A methionine on one of the target's helices, with a histidine, two valines and a leucine following it, is the landmark of this binding site. The target is the CSON006199 protein from Culicoides, and the binder is a helical miniprotein of 94 residues.

Target sequence: MACPLDAEEIDYVKRIWKICASNIHQLGEVVFFKFFEKYPSYIIFFPKFKDYNLQQLKNSPAFRNHGYLIMCQIGDSITQLGTPDGWENIKKAWHAHGDMHVVLKVKRIQFMQFRDVVVDQILGISSMSHVDEVKKAYIKFFNAIFAFSFEKSGAT

Starting binder: GRRYTEEEARERMLRIAADPRDSEDINRLLLAAMIYIYFGRLDEAMEYVRRALKRLAESGSADESARRRALALLYEYELEKFGTGSEAERLLRQ

Backbone model:
Amino acid sequence: MACPLDAEEIDYVKRIWKICASNIHQLGEVVFFKFFEKYPSYIIFFPKFKDYNLQQLKNSPAFRNHGYLIMCQIGDSITQLGTPDGWENIKKAWHAHGDMHVVLKVKRIQFMQFRDVVVDQILGISSMSHVDEVKKAYIKFFNAIFAFSFEKSGAT
Amino acid sequence: GRRYTEEEARERMLRIAADPRDSEDINRLLLAAMIYIYFGRLDEAMEYVRRALKRLAESGSADESARRRALALLYEYELEKFGTGSEAERLLRQ
């Protein structure tokens, strides 16, 4: 369970995240808005927003804070990449998160679909060379941390 | 695979949130708080947020990740209860 990213991949993830994190509230809001725009039925995983339409989600401070919370957890994981205890800290954080997803019946496919929305948004916010390498590094990163959410839960 | 009813999912989440055996683990406390917030049980959520913040203060930990998450959950409580999250929002932006 060692970190699957090499030093160049970690550098890509960290450098691009620094750009995205300058507007972390906006990133979270847009990611979750686009996620529910693409997969409306997944609102069922968030009972508080169950009957919200997209405009109500867009205008909800609680919805924006939820996006902020998740982006902060992602950003804290990225900050810890490549540090001495960083990978173990990342694993502990995402293990704790996984218990809730088992109960909510969130499956790996929802995580992969969420991953793709986040990655698309990251790539769309920044103008960069090496787009394919950045994309691959982020997919590798998200696949690894989301897998920790399933290691303790037994979710498929 | 097996499908769970909304009622089954609710019961399991509440059992996880109410489990006292992990009450000193900050990540478990914050998970419990998130579950209670999802179901609109804000005062119960705040019990867990306050315990997490107390645990962070007692440990002397500089775990900024856990602190930010706890404050984001406090912000959700303040928004739901008072319509504004000014205290938590101020702390989150520092």

All structures and binding outcomes here are computational predictions, and none has been measured.

In the starting model, the binder's second helix lies against the target's Ala96, Met100 and Leu104, while its fourth helix runs past the target's Asn65, Tyr68 and Leu69. Each trial makes substitutions in the running best, which at first is the starting binder.

Problem. Does changing Arg12 to Tyr, in the binder's first helix, leave predicted binding unchanged?

Solution. No, predicted binding goes down, and the starting binder stays. Arg12 has no steady contact with the target in this model, yet the tyrosine variant cannot be placed with confidence. The contacts do not explain the loss.

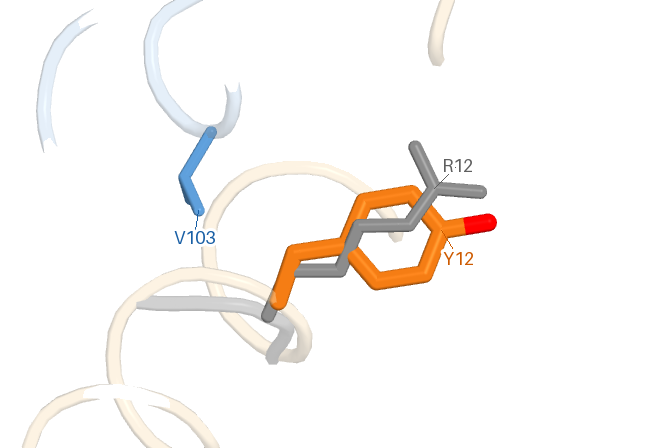
Arg12 to Tyr near the target's Val103, superimposed on the starting pose, with the old side chain gray, the new one orange and target residues blue. Dashes in these pictures mark polar contacts in a single prediction; the text goes by what most predictions agree on, which may be fewer bonds.

Problem. Say whether Arg93 to Tyr, in the binder's fifth helix, raises predicted binding.

Solution. It doesn't; predicted binding is about flat. The arginine makes no lasting contact, whereas the tyrosine rests against the target's His25. That extra touch apparently adds little, and it is not kept.

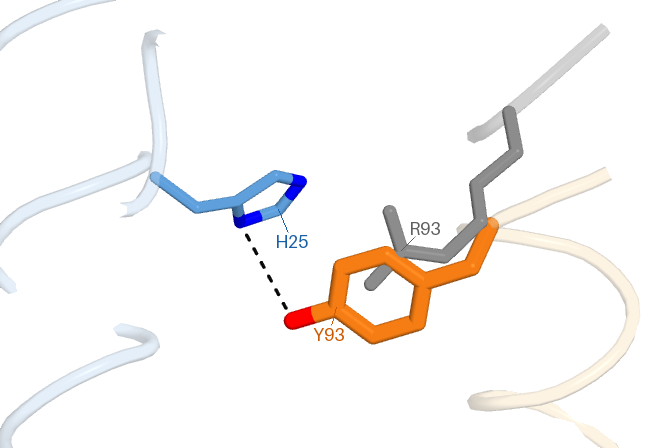
Arg93 to Tyr beside the target's His25.

Problem. Is a variant with Ile35 to Trp, in the binder's second helix, predicted to outperform the running best?

Solution. No, it is predicted to be on par. Ile35 only grazes the target's Met100, while the larger tryptophan packs against it, and binder Tyr38 gains contact with the target's Pro47. There seems to be room for bulk here but little reward, so Ile35 stays.

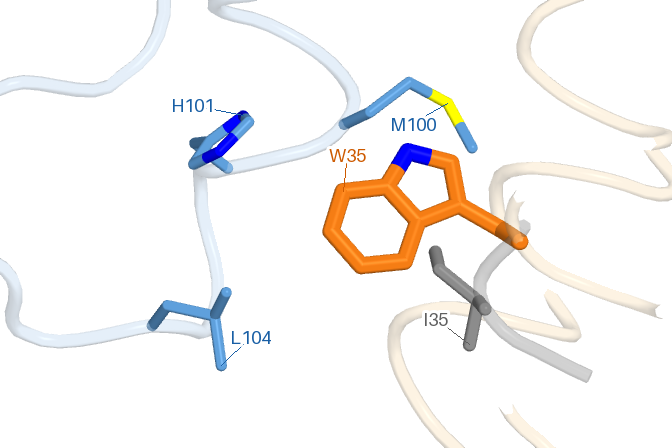
Ile35 to Trp with the target's Met100, His101 and Leu104.

Problem. Does Tyr75 to Leu, in the binder's fourth helix, leave modelled binding unchanged?

Solution. Yes, it is about unchanged in the model. Both side chains lie against the target's Asn65, suggesting that this contact needs neither a ring nor a hydroxyl. The running best keeps Tyr75.

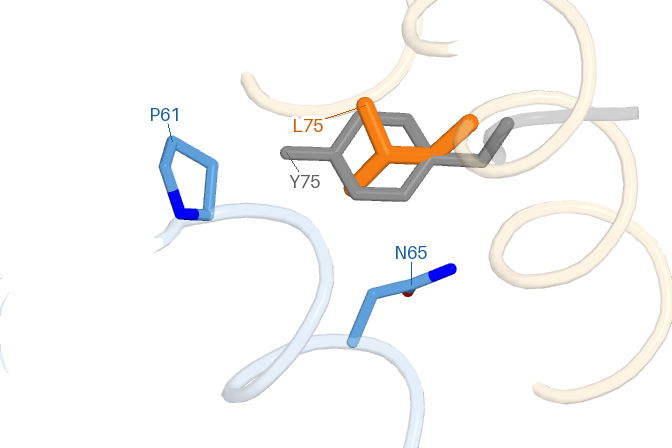
Tyr75 to Leu with the target's Pro61 and Asn65.

Problem. Say whether Ala9 to Leu and Met13 to Tyr in the binder's first helix, with Ala62 to Met in a loop, raise predicted binding.

Solution. They don't; they lower it, and the model finds no reliable pose. Beforehand, Ala9 brushes the target's Val103, Met13 packs against it, and Ala62 has no steady contact. Two larger side chains may crowd that valine, but no single substitution can be blamed. All are dropped.

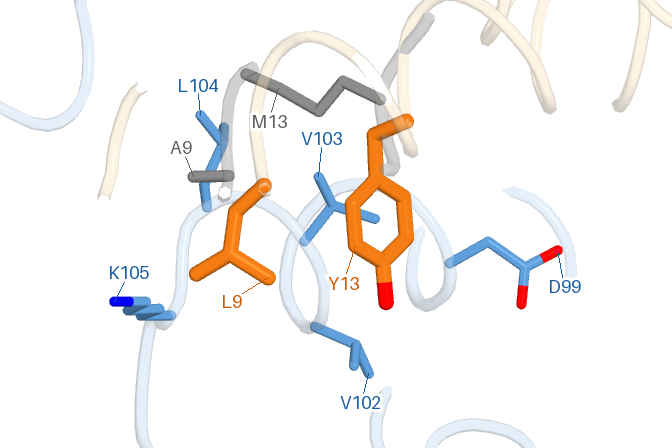
Met13 to Tyr and Ala9 to Leu, superimposed on the earlier pose, near the target's Asp99, Val102 and Val103.

Problem. Is a variant with Arg68 to His in the binder's fourth helix and Leu92 to Met in its fifth expected to outperform the running best?

Solution. Yes, it is predicted to do better, and it becomes the running best. Arg68 scarcely reaches the target's Cys72, whereas the histidine packs against the target's Tyr68 and hydrogen-bonds to it. Binder Met92 lies on the same tyrosine, as the leucine does. Closer engagement of that residue may explain the gain, though the pair shares the credit.

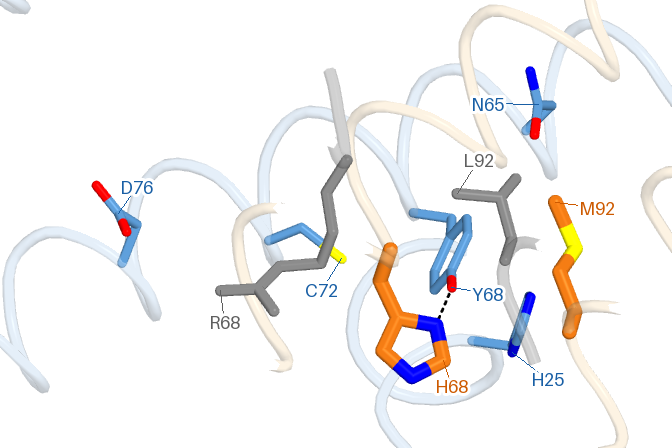
Arg68 to His and Leu92 to Met around the target's Tyr68, with Asn65 and Cys72.

Problem. Does Tyr38 to Phe, in the binder's second helix, leave predicted binding unchanged?

Solution. No, predicted binding goes up, and Phe38 is carried forward. Either ring sits against the target's Met100, Val103 and Leu104. Only the hydroxyl is removed, and this greasy patch probably suits a wholly nonpolar ring better. The gain comes even though binder Arg3 now approaches the target's like-charged Lys107.

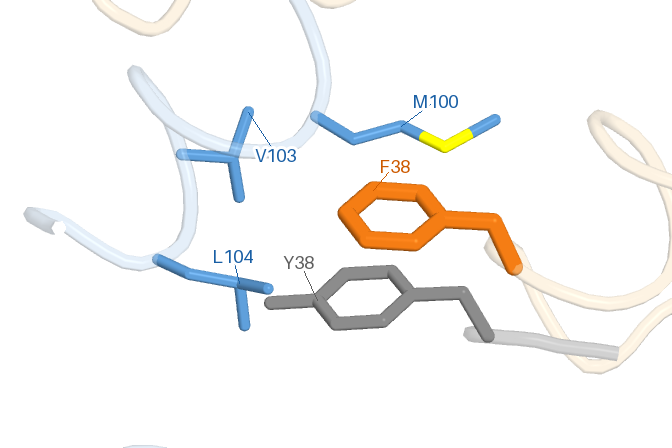
Tyr38 to Phe against the target's Met100, Val103 and Leu104.

Problem. Say whether Arg12 to Tyr, Phe38 to Ile and Arg69 to Met, in the binder's first, second and fourth helices, raise predicted binding.

Solution. They don't; they lower it sharply, leaving no dependable pose, and are discarded. In the running best, Arg12 now forms a salt bridge with the target's Asp99. Arg69 forms another with the target's Asp76 while lying along Cys72 and Gln73. The variant removes both positive charges and the ring on the greasy patch, and these costs cannot be separated.

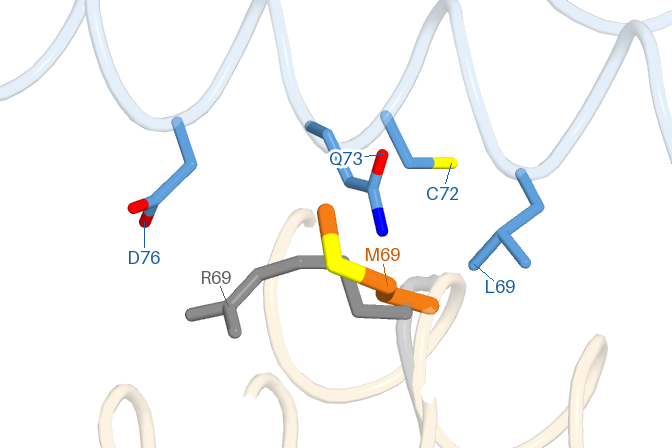
Arg69 to Met, superimposed on the earlier pose, with the target's Cys72, Gln73 and Asp76.

Problem. Is a variant with Met34 to Ser and Ile35 to Val in the binder's second helix, plus Leu73 to Val in its fourth, predicted to outperform the running best?

Solution. No, it is predicted to underperform and is set aside. Met34 packs against the target's His97 and Met100, but serine hardly reaches Met100. Valine likewise loosens the contact that Leu73 makes with the target's Leu69, while binder position 35 only skims Met100 either way. Together, the shorter side chains probably leave the interface underfilled.

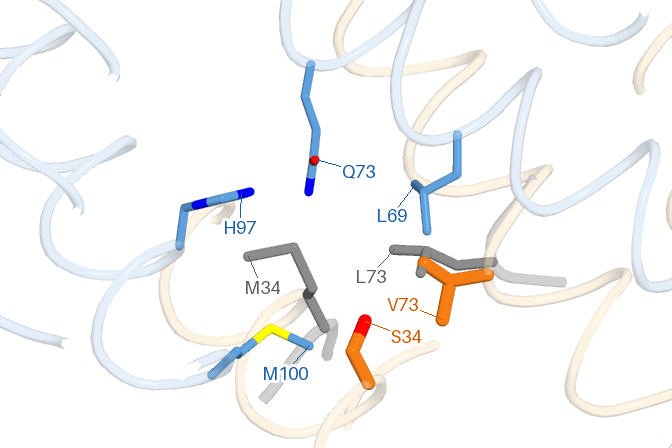
Met34 to Ser and Leu73 to Val with the target's Leu69, His97 and Met100.

Problem. Does Ala72 to Leu, in the binder's fourth helix, leave computed binding unchanged?

Solution. No, computed binding falls steeply, and the alanine stays. Ala72 nestles against the target's Tyr68 and Leu69, with its backbone hydrogen-bonded to the target's Asn65. The leucine variant has no trustworthy pose, probably because the helices pass too closely to admit a larger side chain.

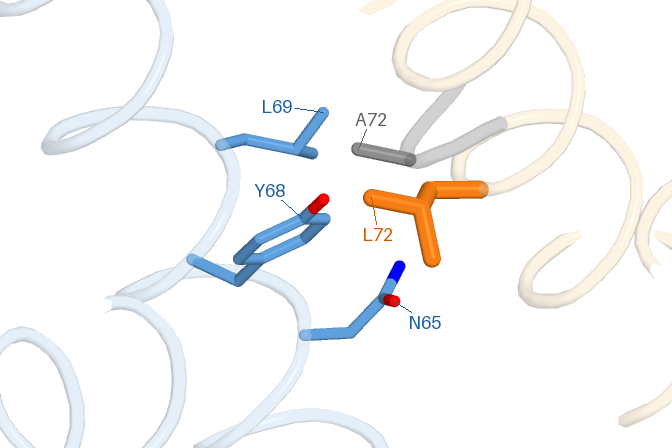
Ala72 to Leu with the target's Asn65, Tyr68 and Leu69.

Problem. Say whether Ala72 to Phe and Glu76 to Asp, both in the binder's fourth helix, raise predicted binding.

Solution. They don't; the predicted drop is large, the pose is uncertain, and neither is kept. Phenylalanine brings still more bulk to the spot where leucine fares poorly. Binder Glu76 makes a salt bridge with the target's Lys48 that the shorter aspartate might not reach, although its effect is not isolated.

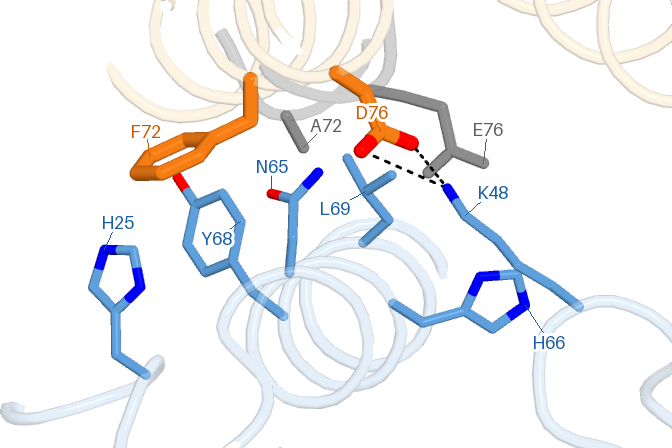
Ala72 to Phe and Glu76 to Asp with the target's Lys48, Asn65, Tyr68 and Leu69.

Problem. Is a variant with Arg12 to Leu, in the binder's first helix, expected to outperform the running best?

Solution. No, it is predicted to do far worse, with no convincing pose, so Arg12 stays. Leucine cannot replace the salt bridge to the target's Asp99. That is a plausible cause but perhaps not the only one, since tyrosine also hurts in the starting binder, whose model lacks a steady bridge.

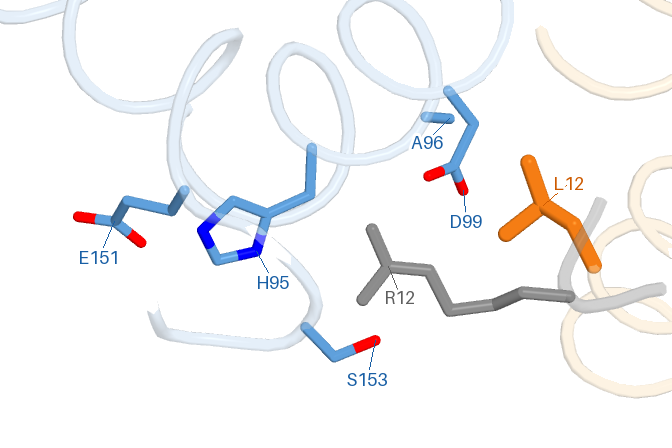
Arg12 to Leu, superimposed on the earlier pose, near the target's His95, Ala96 and Asp99.

Problem. Does Ala72 to Gly, in the binder's fourth helix, leave predicted binding unchanged?

Solution. No, predicted binding goes up, and Gly72 joins the running best. Glycine gives up the packing on the target's Tyr68 and Leu69 but keeps the backbone hydrogen bond to Asn65, and binder Leu79 settles against the target's Pro61. Although glycine usually destabilizes a helix, here it may allow a closer fit, consistent with the results for leucine and phenylalanine.

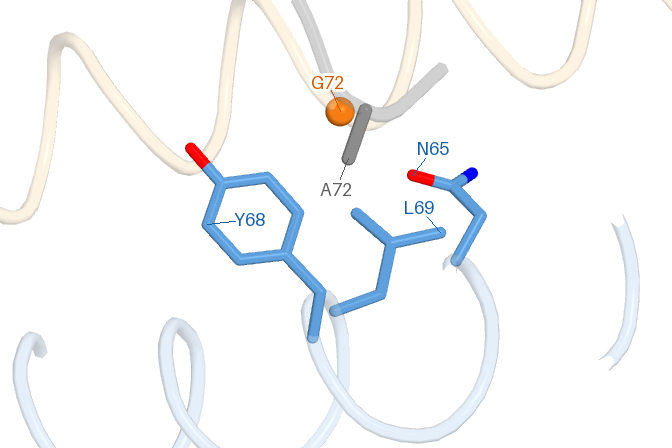
Ala72 to Gly with the target's Asn65, Tyr68 and Leu69.

Problem. Say whether Leu31 to Asn, in the binder's second helix, raises predicted binding.

Solution. It doesn't; it lowers it, and Leu31 is retained. Leucine packs against the target's Lys92 and Ala93, whereas asparagine reaches only Ala93. A polar amide is probably a poor partner for the lysine's hydrocarbon stem, and a new contact between binder Tyr4 and the target's Ser153 does not compensate.

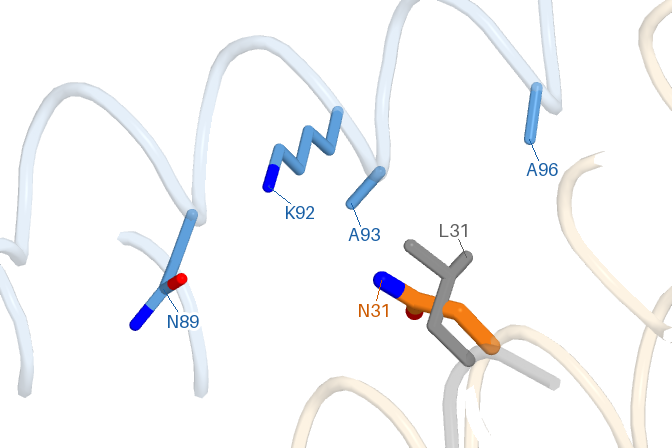
Leu31 to Asn with the target's Lys92, Ala93 and Ala96.

Problem. Is a variant with Ala9 to Asp, in the binder's first helix, predicted to outperform the running best?

Solution. No, it falls far behind in the prediction and is dropped. Ala9 now sits against the target's Asp99 and Val102, so an aspartate there would likely be repelled. The pose shifts, bringing binder Asp9, Arg12 and Met13 onto the target's Val103. Binder Glu6 and Arg10 lose that valine, and Glu6 also loses its salt bridge to the target's Lys105.

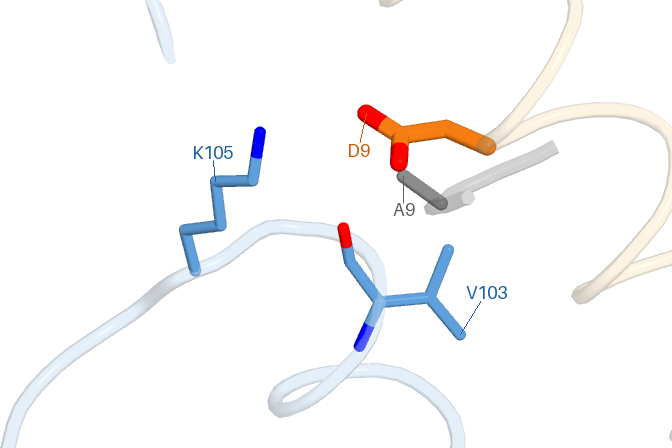
Ala9 to Asp, with the two binders superimposed, near the target's Val103 and Lys105.

Problem. Do Met13 to Tyr, Ile35 to Tyr and Arg69 to Asn, in the binder's first, second and fourth helices, leave modelled binding unchanged?

Solution. No, modelled binding goes down a long way, and none is kept. The binder adopts a different pose. Met13 packs on the target's Asp99 and Met100, but Tyr13 has no steady contact. Binder position 35 moves from the target's Ala96 and Met100 to Val103. Binder Asn69 keeps a hydrogen bond to the target's Gln73 and touches Met100, but loses the arginine's salt bridge to Asp76. Any of the three could drive the rearrangement.

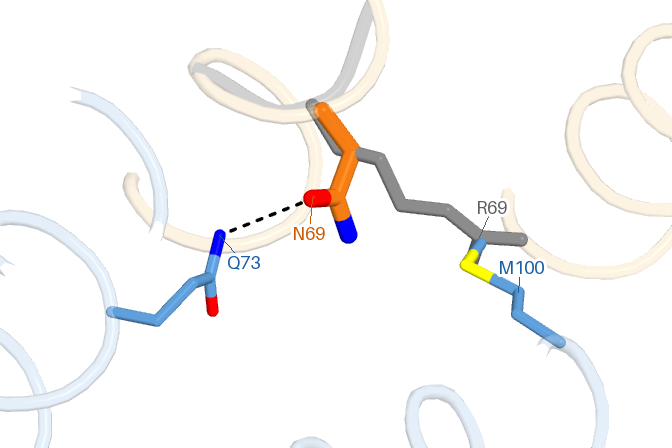
Arg69 to Asn, with the two binders superimposed, near the target's Gln73 and Met100.

Problem. Say whether Tyr4 to Ile in the binder's opening loop, with Glu64 to Ile and His68 to Arg in its fourth helix, raises predicted binding.

Solution. It does, and all three are carried forward. Unlike Tyr4, Ile4 lightly touches the target's Asp99, Val102 and Lys152, while binder position 64 stays out of contact. Binder Arg68 gives up the histidine's side-chain hydrogen bond to the target's Tyr68 but keeps the packing and backbone bond. It also extends to the target's Ala21 and Ile24, hydrogen-bonding to the Ala21 backbone. Binder Arg3 gains a hydrogen bond to the backbone of the target's Val106. The arginine's reach may help, but the gain belongs to the set.

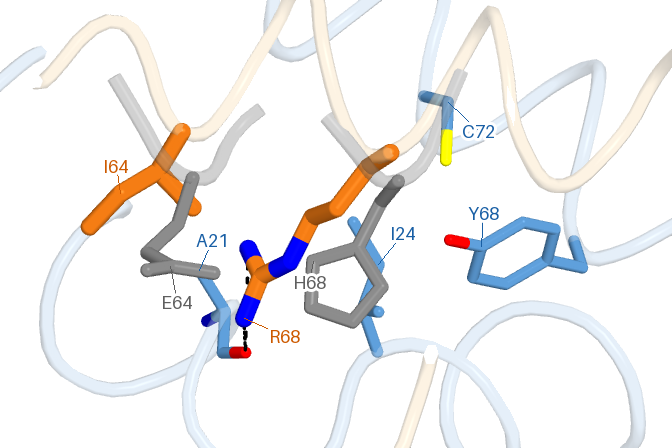
His68 to Arg and Glu64 to Ile with the target's Ala21, Ile24, Tyr68 and Cys72.

This variant is the overall best, with a confidently modelled interface and far better predicted binding than the starting binder. With Arg68 restored, its net substitutions are Tyr4 to Ile, Tyr38 to Phe, Glu64 to Ile, Ala72 to Gly and Leu92 to Met.

Final binder: GRRITEEEARERMLRIAADPRDSEDINRLLLAAMIYIFFGRLDEAMEYVRRALKRLAESGSADISARRRALGLLYEYELEKFGTGSEAERLMRQ

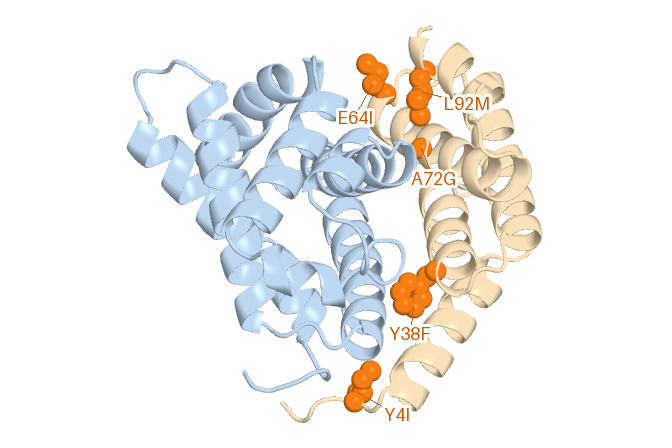
The final complex, with the target pale blue, the binder pale orange and the side chains that differ from the start as orange spheres.

The predictions favor nonpolar cover for the target's Met100, Val103 and Leu104, best supplied among the residues tried by Phe at binder position 38. They also favor Leu31 against the target's Lys92 and, on evidence from combined substitutions, full-length Met13, Met34 and Leu73. Where the fourth helix crosses the target's Asn65, Tyr68 and Leu69, they favor minimal bulk, with Gly at binder position 72. Nearby, binder Arg68 and Met92 flank the target's Tyr68, though neither is tested alone.

Around this packing, the favored design matches charges: binder Arg12 with the target's Asp99, binder Arg69 with the target's Asp76, binder Glu6 with the target's Lys105, and binder Glu76 and Glu80 with the target's Lys48. Of these, only Arg12 is tested singly. The predictions argue against a large side chain at binder position 72, an acid at 9, a small polar residue at 31 and an uncharged replacement at 12, while the substitutions tried singly at 35, 75 and 93 make little difference.